# Redesigning a three-helix minibinder against an alpha/beta hydrolase fold

## The two partners and the site

The target was an alpha/beta hydrolase fold-3 domain-containing protein from the plant *Rhynchospora*, possibly one domain of a longer chain.

Target sequence: MIAQVASKQSISIKGPSGYHHSLGSSPSCTLLLYLFHQGNIMAPFIPLKARIQLGLFSFVSGRAIGSDDRVNRRLLSWLEPLVPADPNPKAGVCSADVMIDSTRDLFVRIFVPTDPSNEEKAEKLPLVIYFHGGGFAFFSPQSAAYDDWGRRMCSGLHAVIVSVNYRRSPENRCPAPYDDGIDVLRFLDSGGLRSVDILSGFDVGLGNCFLAGDTSGGNIVHHIARRWAAMIDSWEKINISGAIPITPMFGGEERTDGDIQNQNLPVLTMQRMDWYWKVILPEGADRNHEFAHPFGVTTKLEERCPPVLVVAAGYDILRDWQLKYYEWLNEMQHNVRLLKFPDSFHAFYLYRQCEEWVKLIDEMNKFIEEHRSL

The binder was a 65-residue minibinder, and this was the incumbent at the outset.

Starting binder sequence: DQELAYKLWAWILSDDDIDGESDDEDDKKEKERKKIELIELYTKVLLSMAKEFGGDGVEKYIKFV

Structure prediction before any mutation:
């Protein structure tokens, strides 16, 4: 049993949820607080299947990164079993891949909710443009984990999901994925979805678009939202009504308390984070570059920048940067909300066995409904 | 080889609830058996990768689970 940590409170006891053990006795509570500061008792619960996925990712990605910082993409095929798009409905979802630019392998995977009723035209579906995680270096919309997450979002949000295959580092440093995201928005704005067979009979509302993404994708969401807003007069139809950076990847040269406290968690280590920034940022840049560290560079966002839902996990090395991102937006009086999962680990939503993803979907749906145009 | 990895992923993505609590002794035993089988498959995948692509320290990834 794990006690809830309040946002402004110091550390409070989370009853073991790790057990039937009660934290009600005074001596037990005092001892548990002491053990909490030692770190081991507050480790998050991770289901066996999720621990296996994490172990496999850690092993494979560690071997795929060469001493010259190149990535062995053939080896990564063991980590990232590729799943084909399936135009046949399964559990209320079908999917198709749409090529945008074959010279960069820029494509999107479209997920469409299916309706067994005859009222397919009665509702204007929101459109969620999604940017996957993987530290800018790993995964794709075709990766088994992200195809599965795309299907769960599609079904749970009742929305069309456009999952973007952006260019990855080290082969393509930032701003390449930001350029790719904008090119996807241009493709959508120009009517690129008109010929997609699985969308026949749906009214997909470009007036009700949302940007969403996790980790590196959450970083991309921020930069795409700003670029879209900066070019507001050049768009025909596409309107970004909201942005949902999920455990977004930001950083800086300083070490935060979260960097130190969470450096031993298995999903995302400080050493790996340092490598990601090394191969993502432009040559000669450090982690205070605006791509990694937007904080304090400006006191005002572009006027049309959308409302933001920032999602953070308590057992995440990136946690303090996510909180700083929220605080930075809030200090500018931007429309921003913080959704915390204090007992969850980095990328918890990718693992079906971590039931917190259901609550994440519920809160995303509330945000979408709050901000969509009628 | 890759066939083992695909088998592992098929099991990971399956609906089997091996971490759930149970009051039934037979169900507890079956879940424990499935956990052991899943860990054995994971171990085989790691060893196959180490054999094909090189690598030391498989043990720490086994201990993690």
């Amino acid at each position: 049993m794990i006690a809830q940590v309040a946002s402004k409170q110091s550390i409070s006891i989370k009853g073991p949820s790790g057990y039937h053990h009660s934290l009600g006795s005074s001596p037990s509570c005092t001892l548990l607080l002491y053990l909490f500061h030692q770190g081991n008792i507050m480790a998050p619960f991770i289901p066996l299947k999720a621990r296996i996925q994490l172990g496999l990712f850690s092993f494979v990605s560690g071997r795929a990164i060469g001493s010259d910082d190149r990535v062995n993409r053939r080896l990564l095929s063991w980590l990232e079993p590729l799943v084909p798009a399936d135009p046949n409905p399964k559990a209320g979802v079908c999917s198709a891949d749409v090529m945008i630019d074959s010279t960069r392998d820029l494509f999107v995977r479209i997920f469409v909710p299916t309706d067994p009723s005859n009222e397919e035209k009665a509702e204007k579906l929101p459109l969620v443009i999604y940017f996957h995680g993987g530290g800018f270096a790993f995964f794709s919309p075709q990766s088994a984990a992200y195809d599965d997450w795309g299907r769960r979002m599609c079904s749970g949000l009742h929305a069309v999901i456009v999952s973007v295959n952006y260019r990855r580092s080290p082969e393509n440093r930032c701003p390449a994925p930001y350029d790719d995201g904008i090119d996807v928005l241009r493709f959508l704005d120009s009517g690129g979805l008109r010929s997609v067979d699985i969308l026949s009979g749906f009214d997909v509302g470009l007036g009700n678009c949302f940007l969403a993404g996790d980790t590196s994708g959450g970083n991309i969401v921020h930069h795409i939202a700003r670029r879209w807003a900066a070019m507001i007069d050049s768009w025909e139809k596409i309107n970004i009504s909201g942005a949902i950076p999920i455990t977004p990847m930001f950083g800086g040269e300083e070490r935060t308390d979260g960097d130190i406290q969470n450096q031993n968690l298995p999903v995302l280590t400080m050493q790996r984070m340092d490598w990601y920034w090394k191969v993502i940022l432009p040559e000669g840049a450090d982690r205070n570059h605006e791509f990694a560290h937007p904080f304090g560079v400006t006191t005002k966002l572009e006027e049309r920048c959308p409302p933001v839902l920032v999602v953070a996990a308590g057992y995440d090395i990136l946690r303090d940067w996510q909180l700083k991102y929220y605080e930075w937006l809030n200090e500018m009086q931007h429309n921003v909300r913080l959704l915390k999962f204090p007992d969850s680990f980095h990328a918890f939503y990718l693992y079906r066995q971590c039931e917190e993803w259901v609550k994440l979907i519920d809160e995303m749906n509330k945000f979408i409904e709050e901000h969509r145009s009628l | 080889d890759q066939e083992l990895a695909y088998k592992l992923w098929a099991w990971i993505l399956s609906d089997d609830d091996i971490d759930g609590e149970s009051d039934d002794e037979d169900d507890k035993k079956e879940k424990e058996r499935k956990k052991i089988e899943l860990i054995e498959l994971y171990t085989k995948v790691l060893l196959s990768m180490a054999k094909e692509f090189g690598g030391d320290g498989v043990e720490k990834y086994i201990k993690f689970v």

Every structure and every binding outcome in this talk was computed; none was measured at the bench.

The target's site was mostly helical and largely greasy, with I52, L56, F59, V60, L75 and W78 at its heart. Positive charges dotted its edges: K49, R51, R63, R74 and R352. Three parts of the binder met it. Helix 1 laid W9 against Q53, L56, P81 and A144, and I12 against I52 and Q53. The loop after it held K49 through S14 and D16, and paired D15 with R352. Helix 2 brought Y42, L46, M49 and F53 to the greasy centre, while E52 formed a salt bridge with R74. The short helix 3 and the chain's end covered F59, R51 and their neighbours.

Each candidate below was compared with the incumbent of its moment.

## Helix 2 over the greasy centre

We began with M49->L. Modelled against the target, this candidate showed no real change in affinity, and the incumbent stayed. The binder's M49 sat on helix 2, touching the target's L56, F59, V60 and W78. L49 kept only F59 and W78, and the binder's Q2 also lost its contact with W78. Both side chains are hydrophobic, which probably helped offset the smaller contact set.

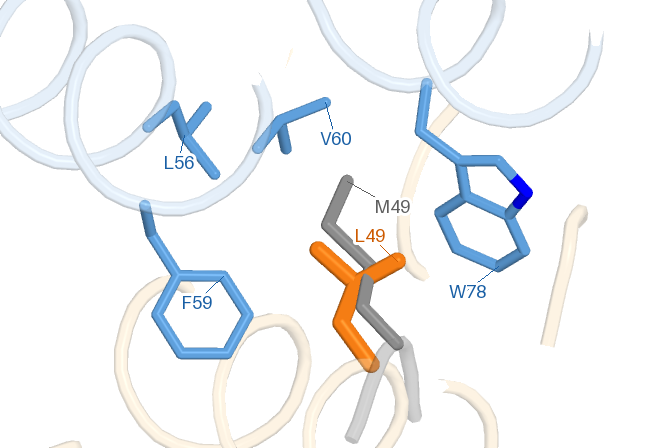
M49->L in close-up, with target residues L56, F59, V60 and W78.; the old side chain is gray, the new one orange and the target blue. Each close-up shows one of several predicted models, with close polar atoms joined by dashes; the discussion ignores those that don't recur across predictions.

Next, one turn back along the same helix, came L46->I. After this mutation, the binder was predicted to show parity in affinity with the incumbent, which was kept. L46 had rested against the target's F59, and I46 did the same. Elsewhere, the binder's F53 picked up R63. Leucine and isoleucine are equally greasy and equal in size, so a near-tie is unsurprising.

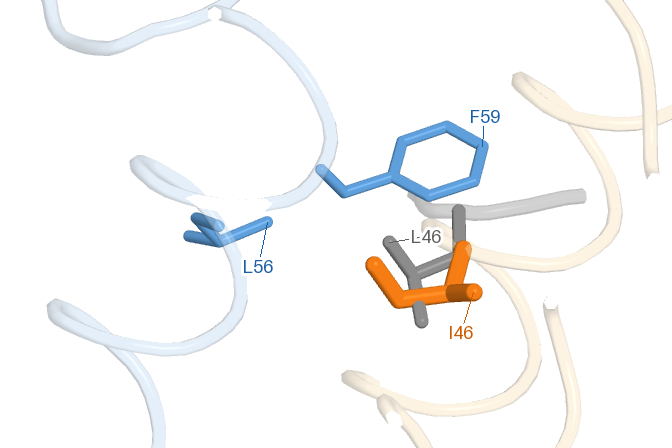
L46->I in close-up, with target residues L56 and F59.

The third candidate was F53->L, near the end of helix 2. The mutation was computed to leave the binder no more or less sticky toward the target, and the incumbent stood. F53 had covered the target's R74, L75 and W78; L53 touched R63 and L75 instead. Two binder contacts vanished elsewhere, Q2 with W78 and Y42 with G55. The aromatic ring was lost, but a hydrophobic side chain still covered L75, which may be why the prediction held level.

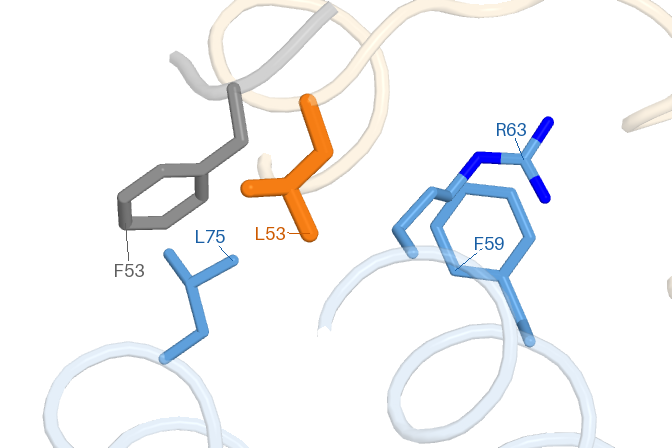
F53->L in close-up, the old binder laid onto the new pose, with target residues F59, R63 and L75.

Then we returned to position 46 with L46->W. The predicted interaction with the target suffered badly, and the incumbent remained. L46 had sat against F59. For W46, the model gave no placement trustworthy enough to read contacts from, so the cause stays open. Tryptophan is much bulkier than leucine or isoleucine, and lack of room is one plausible inference.

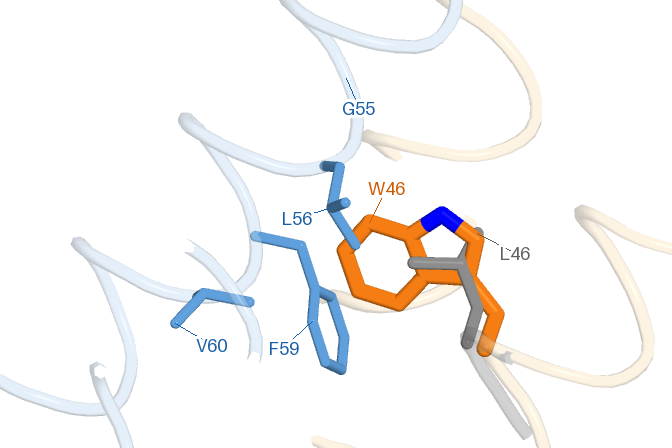
L46->W in close-up, the variant laid onto the earlier design's pose, with target residues G55, L56, F59 and V60.

## Helix 1 and the loop at K49

On helix 1, the candidate was I12->Y. When introduced into this binder, the mutation was predicted to impair binding, and the incumbent was retained. I12 had packed against the target's I52 and Q53. Y12 kept Q53, lost I52, and reached Y351 and the backbone of L350, the latter by a hydrogen bond. The binder's Y61 also gained P266. The new contacts evidently didn't compensate in the model, perhaps because a larger, partly polar side chain had replaced a compact greasy one beside I52.

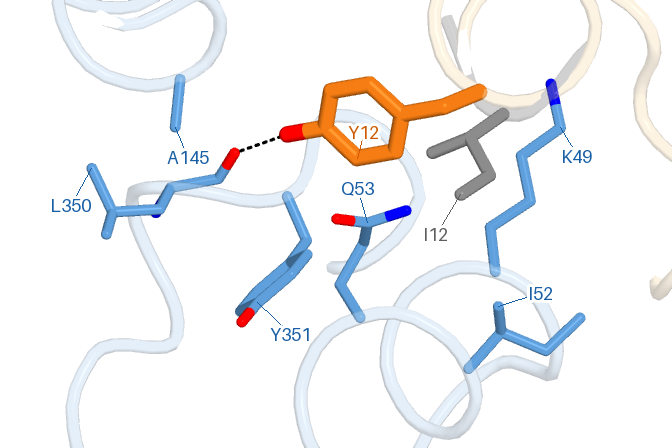
I12->Y in close-up, with target residues K49, I52, Q53, A145, L350 and Y351.

In the loop just beyond came D16->P. Modelled against the target, this candidate showed a loss in affinity, and the incumbent held its place. The backbone of D16 had hydrogen-bonded to the target's K49. P16 made only glancing contact with that lysine. The backbone of D15 picked up a bond to K49, but S14 lost both of its own, and I18 let go of L48. Proline has no backbone N–H to offer and stiffens a chain, so the loop's grip on K49 was probably disturbed.

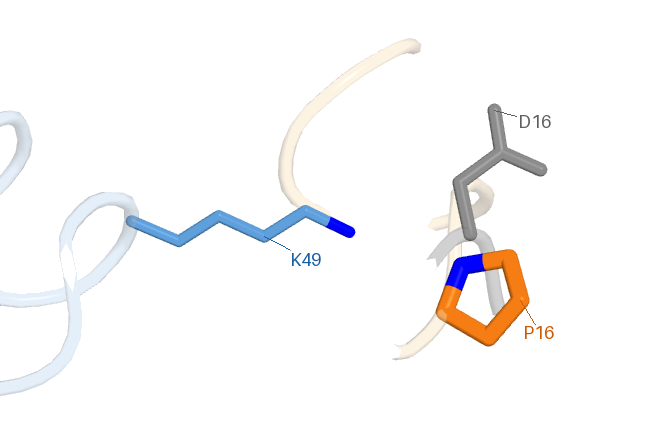
D16->P in close-up, with target residue K49.

## The chain's end, helix 3 and the I52 neighbourhood

At the binder's last residue we had V65->D. After this mutation, the binder was predicted to show parity with the incumbent, which carried on. V65 had touched the target's R51 and I52, with a backbone hydrogen bond to R51. D65 merely brushed G24. The neighbouring F64 lost L54, G55 and P266, while L13's backbone gained a hydrogen bond to R352. So many contacts lost for so little predicted cost is not something the contact list explains.

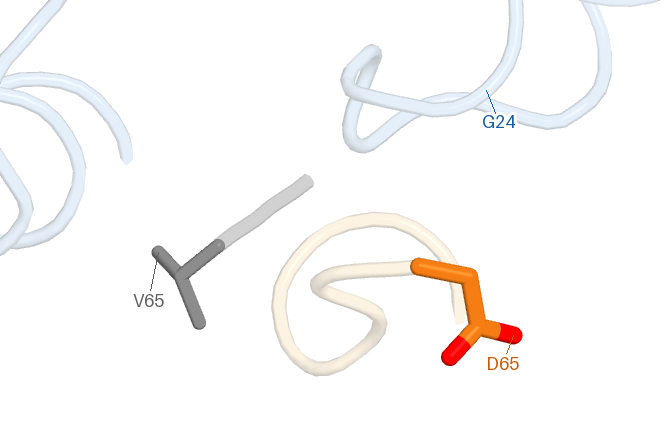
V65->D in close-up, the old binder laid onto the new pose, with target residue G24.

Back on helix 1, position 12 was tried again, as I12->D. The mutation was computed to make the binder far less sticky toward the target, and the incumbent stayed. D12 kept Q53 but lost I52, and its backbone hydrogen-bonded to Q353. The binder's W11 gained K49, and Y42 lost G55. Aspartate is short and negatively charged, so it was likely a poor substitute for a greasy side chain next to I52.

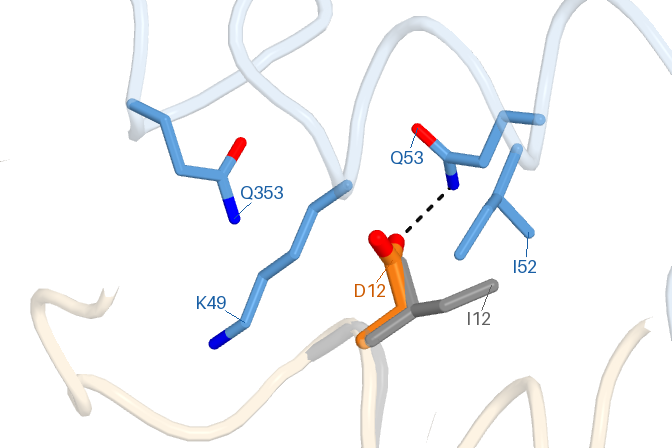
I12->D in close-up, with target residues K49, I52, Q53 and Q353.

Over on helix 3, the candidate was Y61->S. Its predicted interaction with the target was essentially unaffected, and the incumbent was kept. Y61 had lain against the target's S58 and F59; the much smaller S61 only skimmed G55 and F59. Losing an aromatic ring at so little predicted cost suggests that this position carried little of the binding.

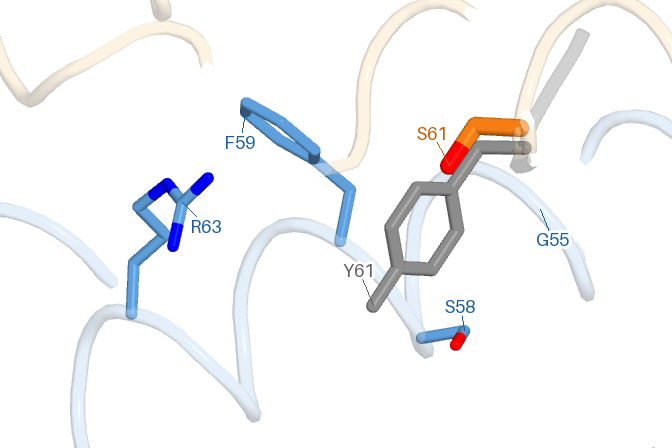
Y61->S in close-up, with target residues G55, S58, F59 and R63.

Position 12 then received the longer acid, I12->E. When introduced into this binder, it was predicted to impair binding severely, and the incumbent remained. Here the contacts looked good on paper: E12 touched K49, I52 and Q53, and its side chain hydrogen-bonded to Q53. Only Y42's contact with G55 was lost elsewhere. Even with a positive lysine nearby, the likely problem was a charged group placed where I12 had been greasy.

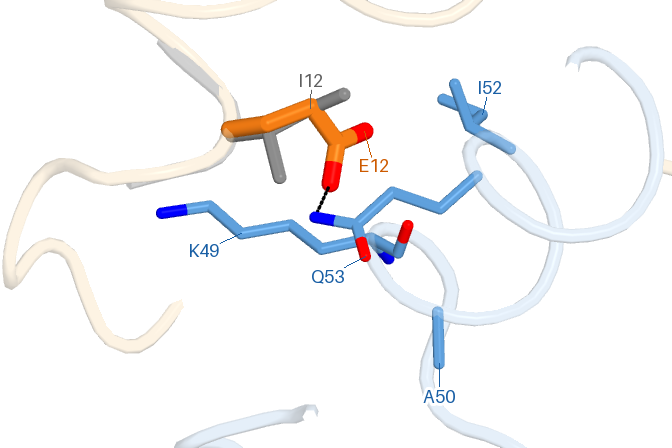
I12->E in close-up, with target residues K49, A50, I52 and Q53.

Across from it on helix 2 came Y42->L. Modelled against the target, this candidate showed a large loss in affinity, and the incumbent was unchanged. Y42 had packed against the target's I52, G55 and L56; L42 kept I52 and L56 but not G55. W11 gained K49, while V65 lost its backbone bond to R51 and its contact with I52. Leucine is greasy but has no aromatic ring, and the loss of that broad, flat surface may have mattered here.

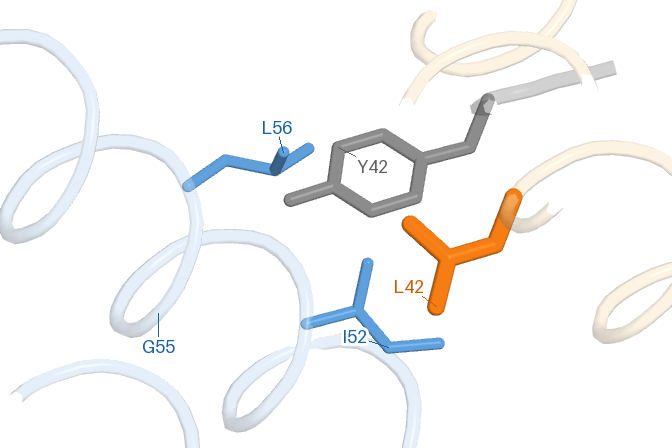
Y42->L in close-up, with target residues I52, G55 and L56.

## Position 12 and the chain's end again

The next candidate was I12->L. After this mutation, the binder was predicted to show a gain in affinity over the incumbent, and I12->L was carried forward. L12 kept the target's I52 and Q53 and added K49, with no other contact changes. Leucine is as greasy as isoleucine but branches differently, which may have suited this spot better.

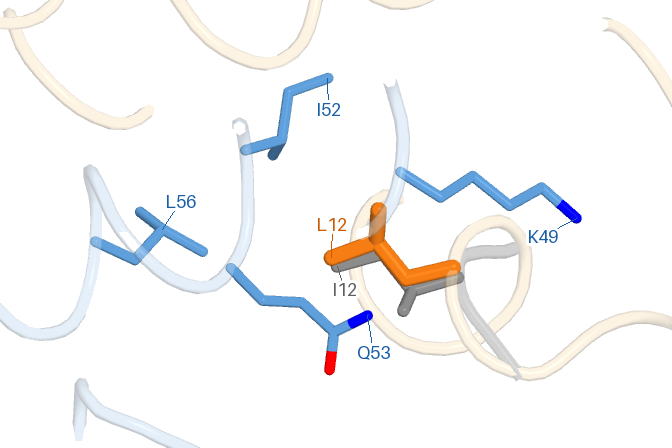
I12->L in close-up, with target residues K49, I52, Q53 and L56.

With L12 in place, we turned to F64->N on helix 3. The mutation was computed to leave the binder no more or less sticky toward the target, so the incumbent stayed. F64 had packed against the target's R51, L54 and P266, and N64 just grazed R51. The binder's L13 gained D148. As the small polar asparagine came out level, F64's ring appeared to add little in the model.

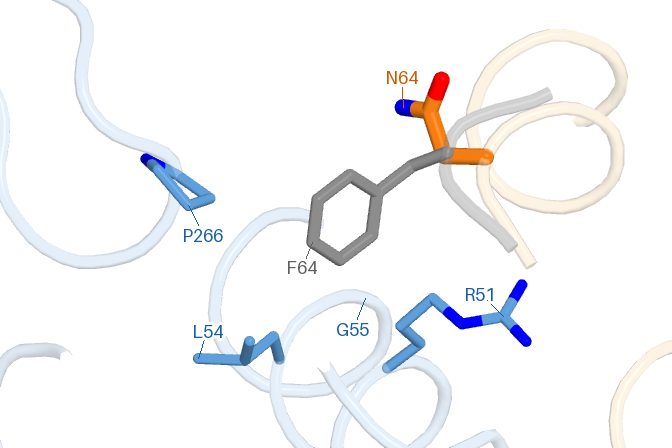
F64->N in close-up, with target residues R51, L54, G55 and P266.

The last residue came up once more, as V65->F. The predicted interaction with the target suffered, and the incumbent was retained. F65 still touched R51 and I52, but the backbone hydrogen bond to R51 was gone, and F64 lost R51. V65->D had given up that same bond without a clear predicted penalty, so its absence alone can't account for this result. The larger ring may have crowded the chain's end, though the contacts don't settle it.

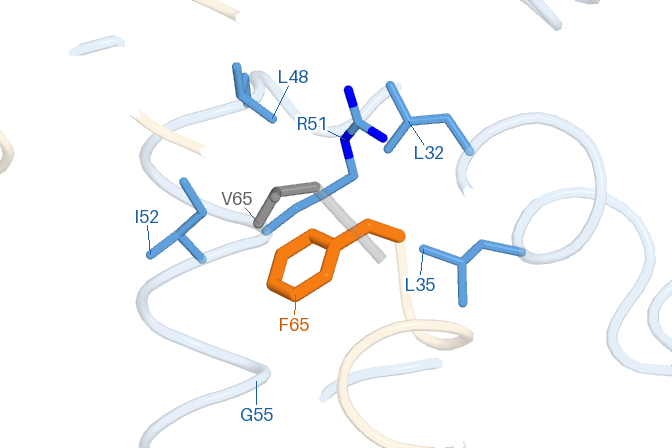
V65->F in close-up, with target residues L32, L35, L48, R51, I52 and G55.

## The turn before helix 3

In the loop between helices 2 and 3, the candidate was G55->L. When introduced into this binder, it was predicted to improve binding, and it joined I12->L in the incumbent. G55 has no side chain and had only brushed the target's R63. L55 reached F59, R63 and L75. On helix 1, Y6 hydrogen-bonded to the backbone of L82, W9 gained A145 and L13 gained D148. Against that, L8 lost L56, I18 lost L48 and F64 lost R51. The likeliest reason is the new greasy side chain between F59 and L75.

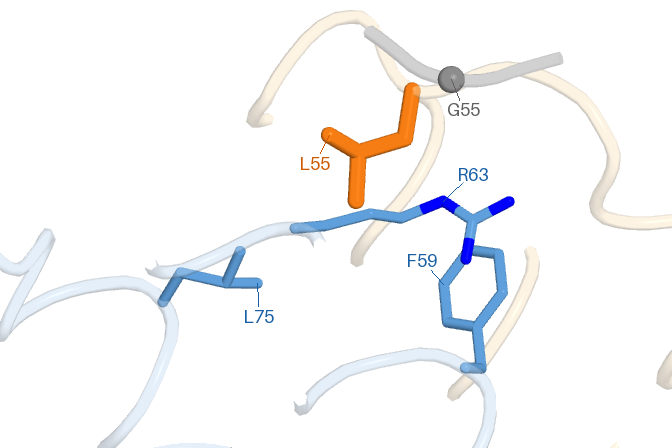
G55->L in close-up, with target residues F59, R63 and L75.

## The binder we ended with

The overall best was therefore the starting design with I12->L/G55->L, predicted to bind far better than the original.

Final binder sequence: DQELAYKLWAWLLSDDDIDGESDDEDDKKEKERKKIELIELYTKVLLSMAKEFGLDGVEKYIKFV

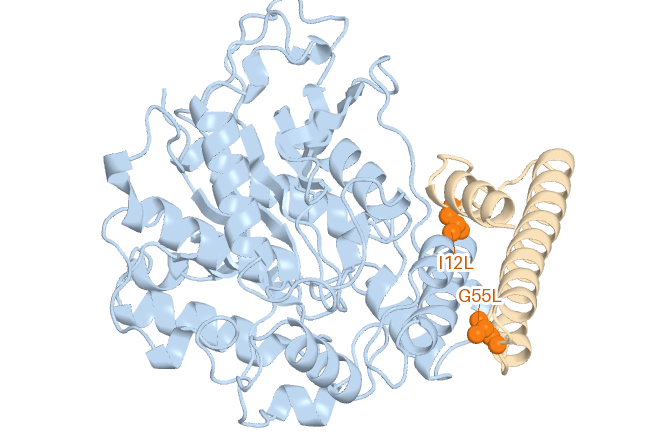
The whole final complex, target in pale blue and binder in pale orange, with the changed side chains at positions 12 and 55 as orange spheres.

## What this target wants from a binder

The predictions favored a greasy side chain at position 12, facing I52, with leucine ahead of isoleucine. Tyrosine fared worse there, and the acids fared far worse, even when glutamate kept its contacts. They also favored leucine over glycine at position 55, where it could reach F59 and L75.

On helix 2, they favored keeping tyrosine at 42, since leucine cost a great deal. Position 46 tolerated leucine or isoleucine against F59, but not tryptophan. Positions 49 and 53 accepted leucine at no clear cost.

In the loop, the predictions favored leaving D16 alone and avoiding proline, so that the backbone and S14 could hold K49. The salt bridges from D15 to R352 and E52 to R74 suit the target's positive rim, but neither was tested by mutation.

Positions 61 and 64 looked forgiving, each on the evidence of a single substitution. At 65, aspartate was tolerated and phenylalanine was not, for reasons that remain unclear. The broader lesson is that counting contacts was not enough: what seemed to matter was greasy side chains of the right size against the greasy centre, with polar groups kept to the charged edge.